User: The target is Immunity protein 50 from Bacillaceae.

Target sequence: MWNDYFSDDKFISMIYSNVPPLKNLRIEKIEISREGDRITIGFDLPMFPDKPPKKWLEKGYSTAFIEIDFFDIKEVNIQSNESSYRGDIEINKDNEADIFTVRIIGTVKTSIKAGVGIIQSVKGY

Starting nanobody, numbered sequentially: DVQLQASGGGSVQAGGSLRLSCVASQNILRFILMGWYRQVPGSQRERVALIVYGQPVYAGSVEGRFTISRDNAKNSIYLQMNNLKPEDSAVYYCRASDDRVYWGQGTQVTVSS

Predicted structure:
Amino acid sequence: MWNDYFSDDKFISMIYSNVPPLKNLRIEKIEISREGDRITIGFDLPMFPDKPPKKWLEKGYSTAFIEIDFFDIKEVNIQSNESSYRGDIEINKDNEADIFTVRIIGTVKTSIKAGVGIIQSVKGY
Amino acid sequence: DVQLQASGGGSVQAGGSLRLSCVASQNILRFILMGWYRQVPGSQRERVALIVYGQPVYAGSVEGRFTISRDNAKNSIYLQMNNLKPEDSAVYYCRASDDRVYWGQGTQVTVSS
């Protein structure tokens, strides 16, 4: 599953019995900091965790939101004709080439190649 | 403004060790990312070892041989390079990043067989 490419995926693995595939997602943001050589993608996970943190239940949250940061950017392409981003996200890592490859297919088309990928945050709302 | 001063390069035989240092003119806790890149003439600068959100990340070619560390009190990061190979020969550059990217001067590492 896509989370296995991230060394910091422990929280995701704890809150889901089966980490969902990244299909038909609401994509909240794609942020580019070219001077910082950083790209952040922020999106809803496709279903609420089956093992959510206790605090999320206490707050009445219904959605898990994740932000993933990519550094050491080798390539970025973003194309969109629409004001609302929705799509599938494919994340792969070629361990031999030491490169993350990210593709977004939907109302926004994105390709990213980066040397580093980090799960920056996982929140409920 | 941010200044990064790299040092510790030199010549060593294969199997040897070197320790690189990079001193920042700013408190290094401000940076999301600090670390080391290297470049040989005619090639792109390549990632060696970074600290990103406090977590070390290594290129596959150096994992197990190189160790990145930081000393917040000295505003410094270090690269301990062990079991050096001729293919590790390059100019090594210190990098720091927040929303901007800052580069230090290079320091030459030469590994002879």
């Amino acid at each position: 599953m896509w989370n296995d490419y991230f060394s910091d995926d422990k929280f995701i693995s704890m809150i889901y019995s089966n980490v969902p595939p990244l299909k038909n997602l609401r994509i909240e943001k794609i942020e580019i900091s070219r001077e910082g050589d950083r790209i952040t993608i922020g999106f809803d996970l496709p279903m609420f965790p089956d093992k959510p943190p206790k605090k999320w239940l206490e707050k009445g949250y219904s959605t898990a939101f994740i932000e993933i940061d990519f550094f050491d950017i080798k390539e970025v392409n973003i194309q969109s004709n629409e004001s609302s981003y929705r799509g599938d996200i494919e994340i792969n890592k070629d361990n031999e080439a030491d490169i993350f490859t990210v593709r977004i297919i939907g109302t926004v088309k994105t390709s990213i190649k980066a040397g580093v990928g980090i799960i920056q945050s996982v929140k409920g709302y | 403004d941010v200044q990064l001063q790299a040092s510790g390069g030199g010549s060593v035989q294969a199997g040897g060790s070197l320790r690189l240092s990079c001193v920042a003119s700013q408190n290094i806790l401000r940076f999301i990312l600090m670390g080391w890149y290297r470049q040989v003439p005619g090639s792109q600068r390549e990632r060696v070892a970074l600290i990103v959100y406090g977590q070390p990340v290594y290129a596959g070619s150096v994992e197990g041989r190189f160790t990145i560390s930081r000393d917040n009190a000295k505003n410094s990061i270090y690269l301990q390079m062990n079991n050096l190979k001729p293919e590790d020969s390059a100019v090594y550059y210190c990098r720091a990043s927040d929303d901007r990217v800052y580069w230090g001067q290079g320091t030459q590492v030469t590994v002879s067989s």

Model: Every structure and outcome here is a computed prediction, with no experiment behind it.

User: The first step makes three mutations in the nanobody: Y53->F and Y58->W in CDR2, and V101->A in CDR3. Y53 hydrogen-bonds to the target's D69 and lies against its F71 and Q120, Y58 grazes the target's D98, and V101 rests on the target's D37. What happens?

Model: This is a large predicted loss, and the starting design remains the current lead. No reliable pose emerges, so the new contacts are unknown. Phenylalanine lacks the hydroxyl that bonds to D69, which may matter, but any of the three could be responsible.

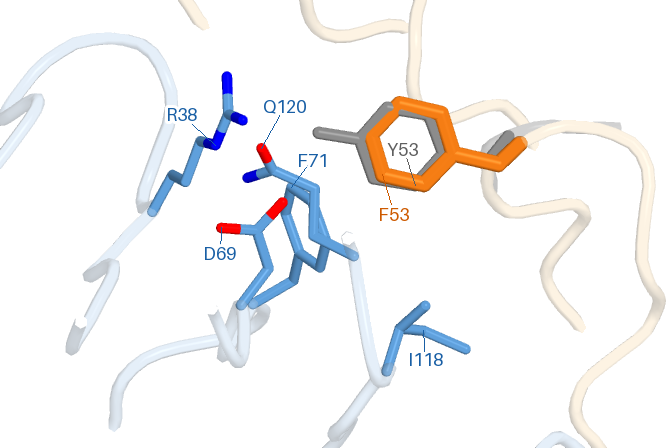
Y53->F near the target's D69, F71 and Q120, with the old side chain gray, the new one orange and target residues blue. These views use one predicted model apiece and draw its polar contacts as dashes; the text follows the consensus of the predictions, so the two can differ.

User: What about Y53->R, with D98->L and R100->G in CDR3? The binder's D98 has no stable contact, and R100 only brushes the target's E35.

Model: The design is far inferior by the score. R53 forms a salt bridge with the target's D69 and a hydrogen bond to Q120, but leaves F71 and sits near the positive R38. The binder's R47 also loses its salt bridge to the target's D72. Charge repulsion and lost aromatic packing plausibly outweigh the new bonds.

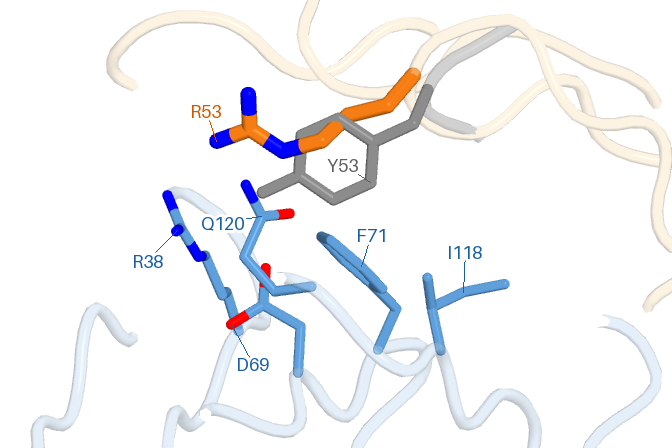
Y53->R beside the target's R38, D69, F71 and Q120.

User: And D99->N alone? This CDR3 aspartate has no lasting contact with the target.

Model: The prediction is essentially unchanged, so the current lead stays. N99 just reaches the target's S33 and R34, and its charge seems to matter little at this edge.

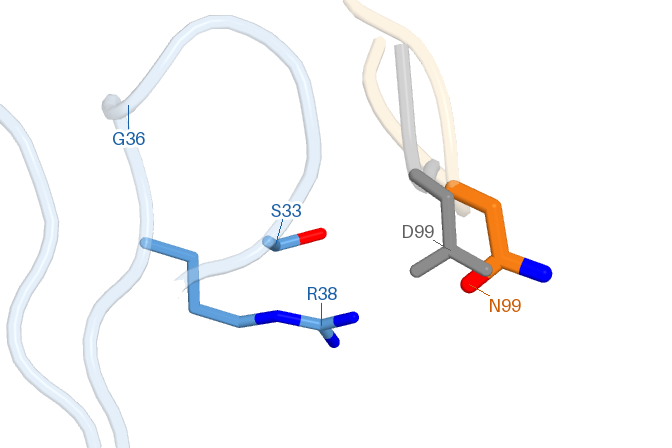
D99->N near the target's S33, G36 and R38.

User: Next come V52->Y, Y53->T and R100->H. V52, in CDR2, packs against the target's F71 and I118, beside Y53 and its bond to D69, while R100 skims E35.

Model: Together they give a predicted loss. The pose shifts, with Y52 hydrogen-bonding to the target's S7 and touching D8 and I118, H100 bonding to the target's R34, and T53 holding nothing steadily. Both CDR2 positions have left F71, and the new polar contacts apparently do not compensate.

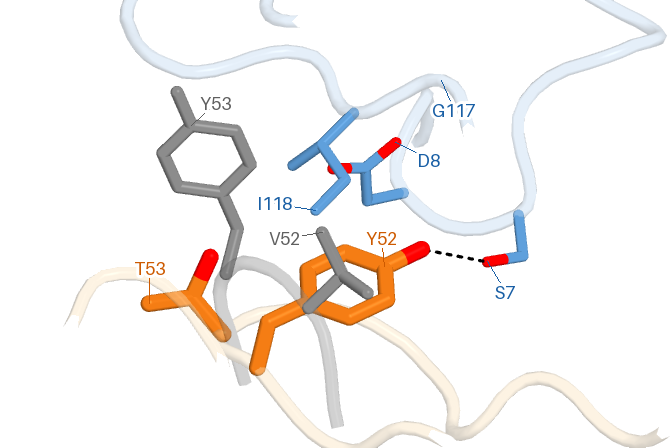
V52->Y and Y53->T, with the old binder laid onto the new pose and the target's S7, D8 and I118 drawn.

User: How do L33->V, V52->W and Y53->K fare? L33 is in CDR1, and all three original residues touch the target's F71.

Model: The predicted loss is large. V33 keeps that contact, but W52 lies on the target's I118, I119 and Q120, and K53 scarcely reaches Q120. The binder's I32 also comes off F71. The likely trouble is the breakup of the hydrophobic cluster around that ring.

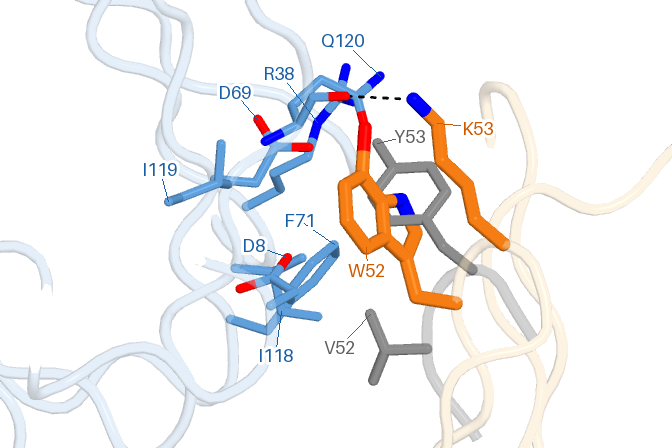
V52->W and Y53->K near the target's D69, F71, I118 and Q120.

User: What does R100->N do alone, given arginine's faint contact with the target's E35?

Model: It produces neither a predicted gain nor a loss. Asparagine touches E35 just as lightly, suggesting that a positive charge is unnecessary here.

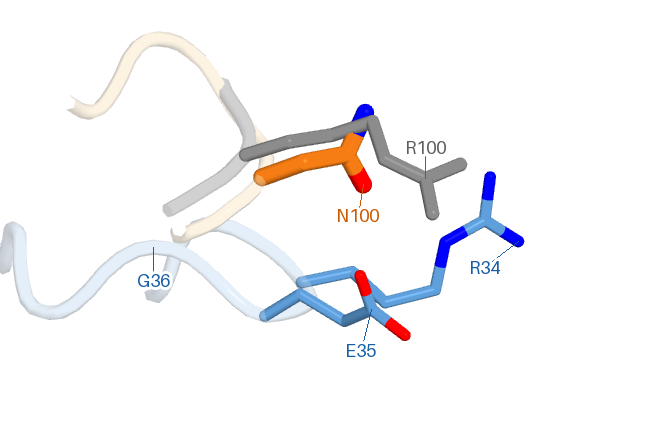
R100->N beside the target's R34, E35 and G36.

User: Suppose Y53->L is paired with S97->Y. Y53 holds the target's D69, F71 and Q120, whereas S97 in CDR3 has no steady partner.

Model: That pair is inferior by the score. Y97 picks up the target's R38 and F71, but L53 only grazes D69, I118 and Q120. Leucine offers neither a ring nor a hydroxyl, which probably costs more than Y97 adds, although their effects are not separated.

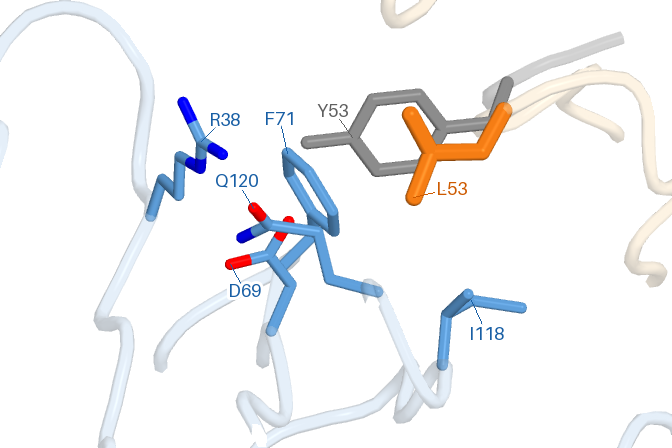
Y53->L among the target's D69, F71, I118 and Q120.

User: And R100->D, reversing the charge of the residue that brushes the target's E35?

Model: A predicted loss follows. D100 makes only a glancing contact with the target's R34, which explains little. Since neutral asparagine is tolerated, the negative charge may be unwelcome near the acidic E35.

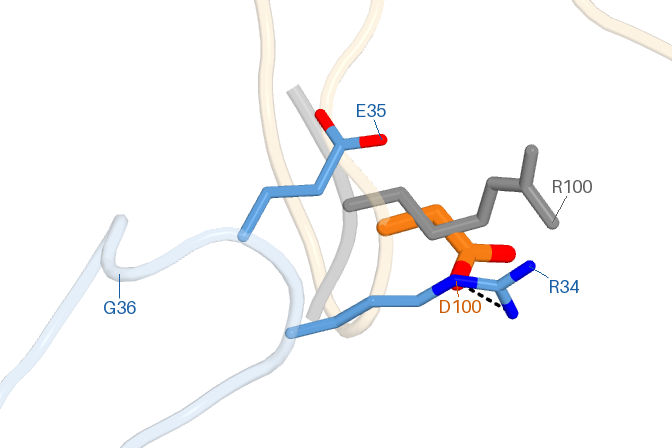
R100->D near the target's R34, E35 and G36.

User: What about S97->M by itself, replacing the serine that has no steady contact?

Model: It brings a predicted gain and becomes the current lead. M97 packs against the target's R34, D37 and F71, and the binder's D99 now forms a salt bridge with R34. The long, flexible, nonpolar side chain likely fills space that serine leaves empty.

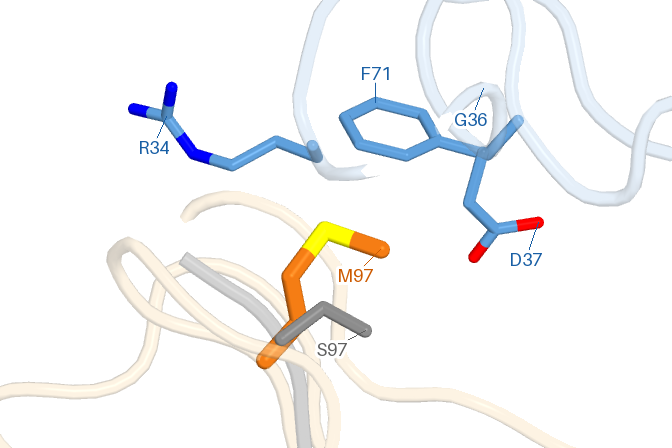
S97->M with the target's R34, D37 and F71.

User: The next step combines M34->T in CDR1 with M97->S. The binder's M34 has no regular target contact, while M97 lies on the target's R34, D37 and F71.

Model: By the score, this is inferior to the current lead. T34 stays out of contact. S97 hydrogen-bonds to the target's R34 and D37, but the packing on F71 and the salt bridge from the binder's D99 disappear. Nonpolar bulk appears to serve better here than hydrogen bonds, though T34 may share the blame.

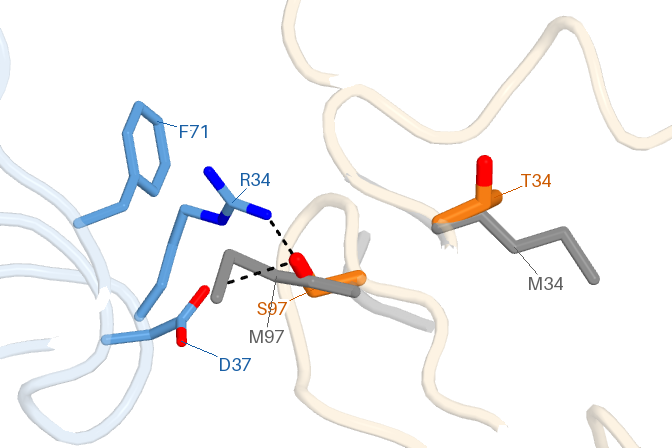
M97->S and M34->T, with the target's R34, D37 and F71 drawn.

User: What of L50->I, Y58->L and D99->Y? In CDR2, L50 and Y58 lightly touch the target's V116 and D98 respectively, and the binder's D99 has its salt bridge to R34.

Model: The score is about level, and the current lead is kept. I50 settles on V116, L58 has no stable contact, and Y99 merely skims R34. The binder's Y37 also loses its hydrogen bond to the target's D72. Either the changes offset one another or these contacts count for little.

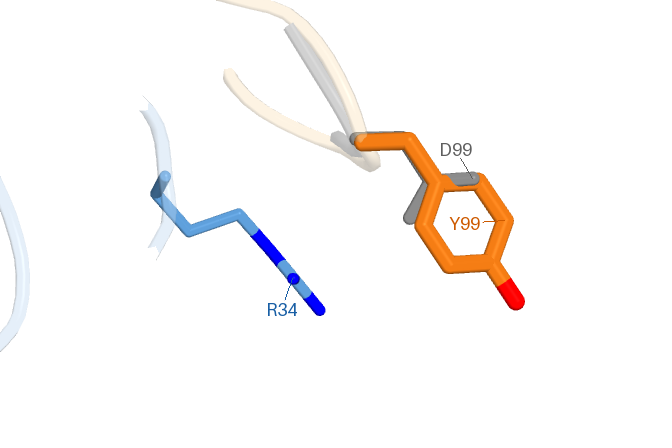
D99->Y beside the target's R34.

User: Now take V52->I and R95->Y. In the current lead, V52 touches the target's F71, and R95 in CDR3 forms a salt bridge with the target's D37.

Model: This design is superior by the score and takes over as the current lead. I52 spans the target's F71, V116 and I118, Y95 hydrogen-bonds to D37, and the binder's V101 gains contact with E35. Isoleucine's extra carbon seems suited to that hydrophobic strand surface, while tyrosine still gives D37 a partner. The credit belongs to the pair.

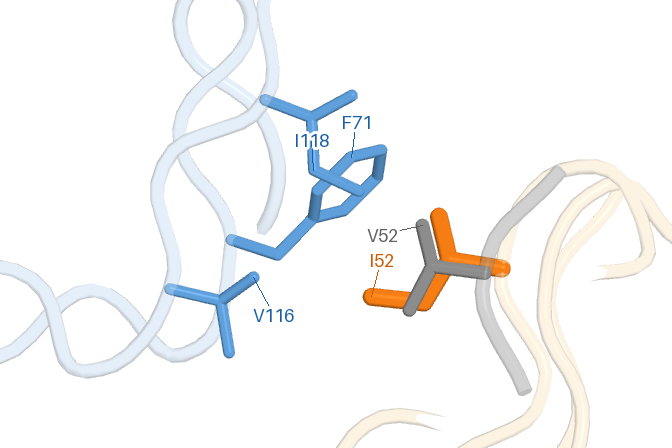
V52->I against the target's F71, V116 and I118.

User: How about R100->G alone, removing the side chain that skims the target's E35?

Model: The prediction hardly moves, and the mutation is not kept. Glycine remains in marginal contact with E35, so the arginine side chain appears dispensable.

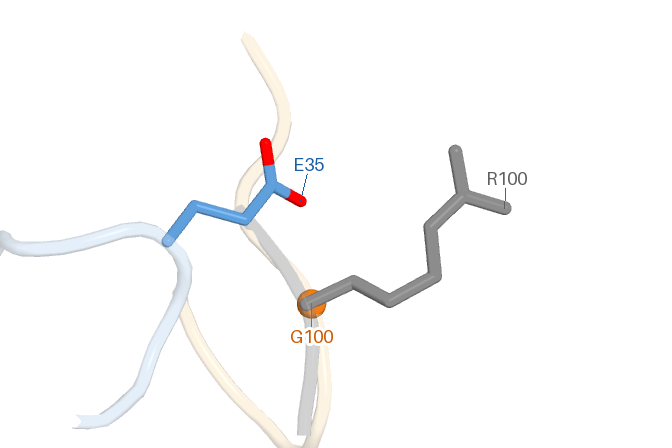
R100->G beside the target's E35.

User: Consider R30->N, V57->F and D98->H. R30 in CDR1 has no steady contact, V57 in CDR2 rests on the target's V116, and the binder's D98 bonds through its backbone to the target's R34.

Model: The result is a predicted gain, and all three enter the current lead. F57 covers the target's I118 as well as V116, H98 keeps the backbone bond, and N30 makes no stable contact. The binder's M97 also reaches the target's R38. Wider hydrophobic coverage by F57 is a plausible cause, but no variant isolates it.

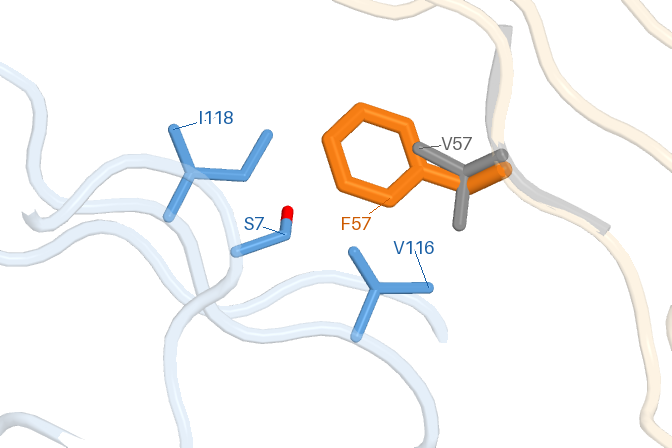
V57->F near the target's S7, V116 and I118.

User: What happens with V101->N? The valine now packs against the target's R34, E35 and D37, with a backbone hydrogen bond to E35.

Model: It comes out roughly even by the score, leaving the current lead in place. N101 hydrogen-bonds to D37 and the backbone of R34 and still touches E35, while the binder's M97 loses the target's R38. This charged edge seems to accept polar bonds in exchange for packing.

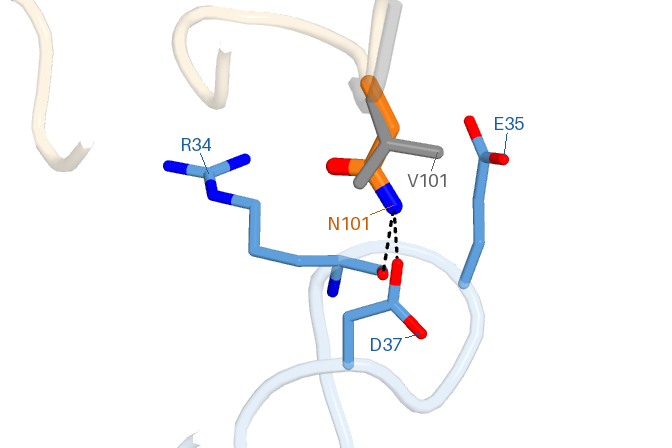
V101->N among the target's R34, E35 and D37.

User: And Y95->V with R100->V? Y95 hydrogen-bonds to the target's D37, and R100 grazes its R34 and E35.

Model: Those yield a predicted loss. V100 packs on E35, but V95 has no steady contact, and the binder's M97 and V101 lose the target's R38 and R34 respectively. Since position 100 tolerates other neutral residues, removing the tyrosine is the likelier cause.

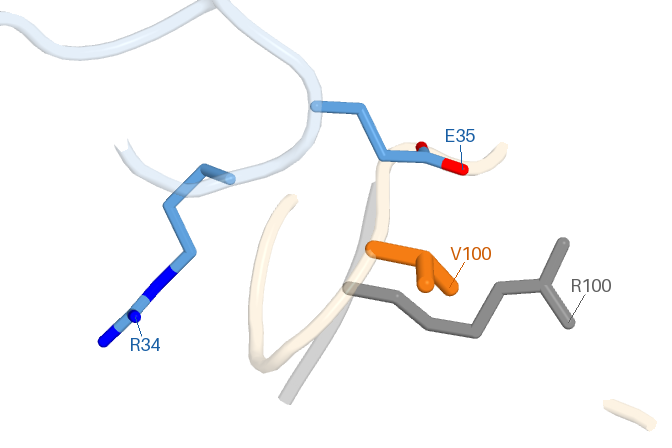
R100->V near the target's R34 and E35.

User: What about Y95->I with H98->F? Y95 has its bond to the target's D37, and H98 its backbone bond to R34.

Model: The combination is inferior by the score. F98 preserves the backbone bond, but I95 loses D37, and the neighboring M97 and V101 again shed contacts. Like valine, isoleucine is short and has no hydrogen-bond donor in its side chain, which suggests that position 95 needs reach and a polar tip.

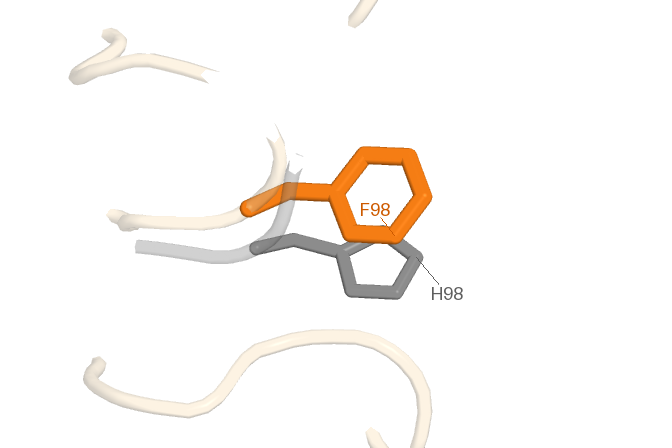
H98->F, with no target residue close enough to be drawn.

User: How does L33->F fare, where leucine packs against the target's F71?

Model: It registers as a predicted loss. F33 still packs on F71, so the contacts do not explain the result. The larger, stiffer ring may simply fit less well.

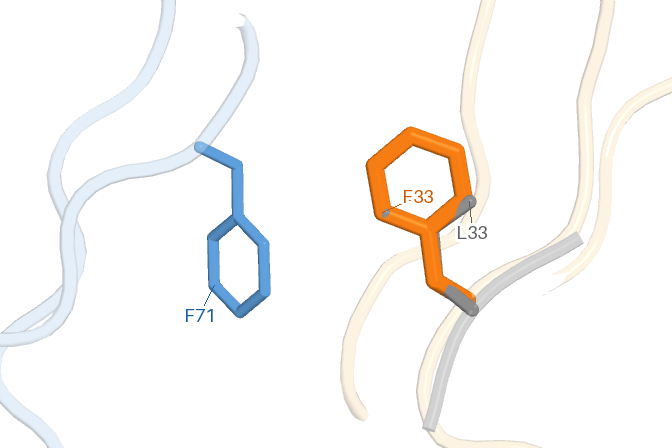
L33->F beside the target's F71.

User: And I52->V with Y95->R? I52 covers the target's F71, V116 and I118, and Y95 bonds to its D37.

Model: Restoring these original residues leaves the design inferior by the score. V52 keeps F71 and I118 but misses V116, R95 regains the salt bridge to D37, and the binder's V101 loses the target's R34. The salt bridge apparently cannot make up for the reduced packing, though the two positions again change together.

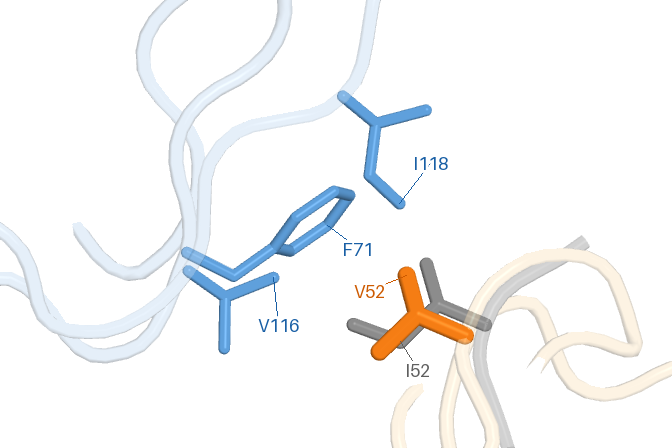
I52->V against the target's F71, V116 and I118.

User: Which design is best overall?

Model: It is the current lead, carrying R30->N, V52->I, V57->F, R95->Y, S97->M and D98->H. It shows a large predicted gain over the start, and its interface is modelled with confidence.

Final sequence: DVQLQASGGGSVQAGGSLRLSCVASQNILNFILMGWYRQVPGSQRERVALIIYGQPFYAGSVEGRFTISRDNAKNSIYLQMNNLKPEDSAVYYCYAMHDRVYWGQGTQVTVSS

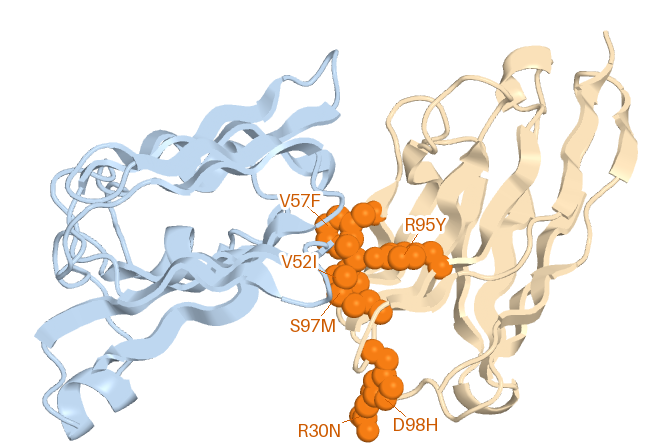
The whole final complex, with the target pale blue, the binder pale orange and side chains that differ from the start as orange spheres.

User: What does this target want from a binder?

Model: The predictions favor hydrophobic coverage of the target's F71, V116 and I118. The binder's I32, L33, I52, Y53 and M97 surround F71, while I52 and F57 cover the other two. Methionine at 97 has the clearest individual support.

Around that patch, they favor hydrogen-bonding tyrosines: Y53 for the target's R38 and D69, and Y95 for its D37. In the framework, the binder's Y37 and R47 hold the target's D72, and R47 and the backbone of G60 engage the target's D98, although none of these is mutated. Binder positions 99 to 101 are more forgiving and accept several neutral residues.

The predictions disfavor phenylalanine at binder position 33 and aspartate at 100. Designs that replace Y53, put a large aromatic at 52 or put a short nonpolar residue at 95 also all show predicted losses, though always alongside other mutations.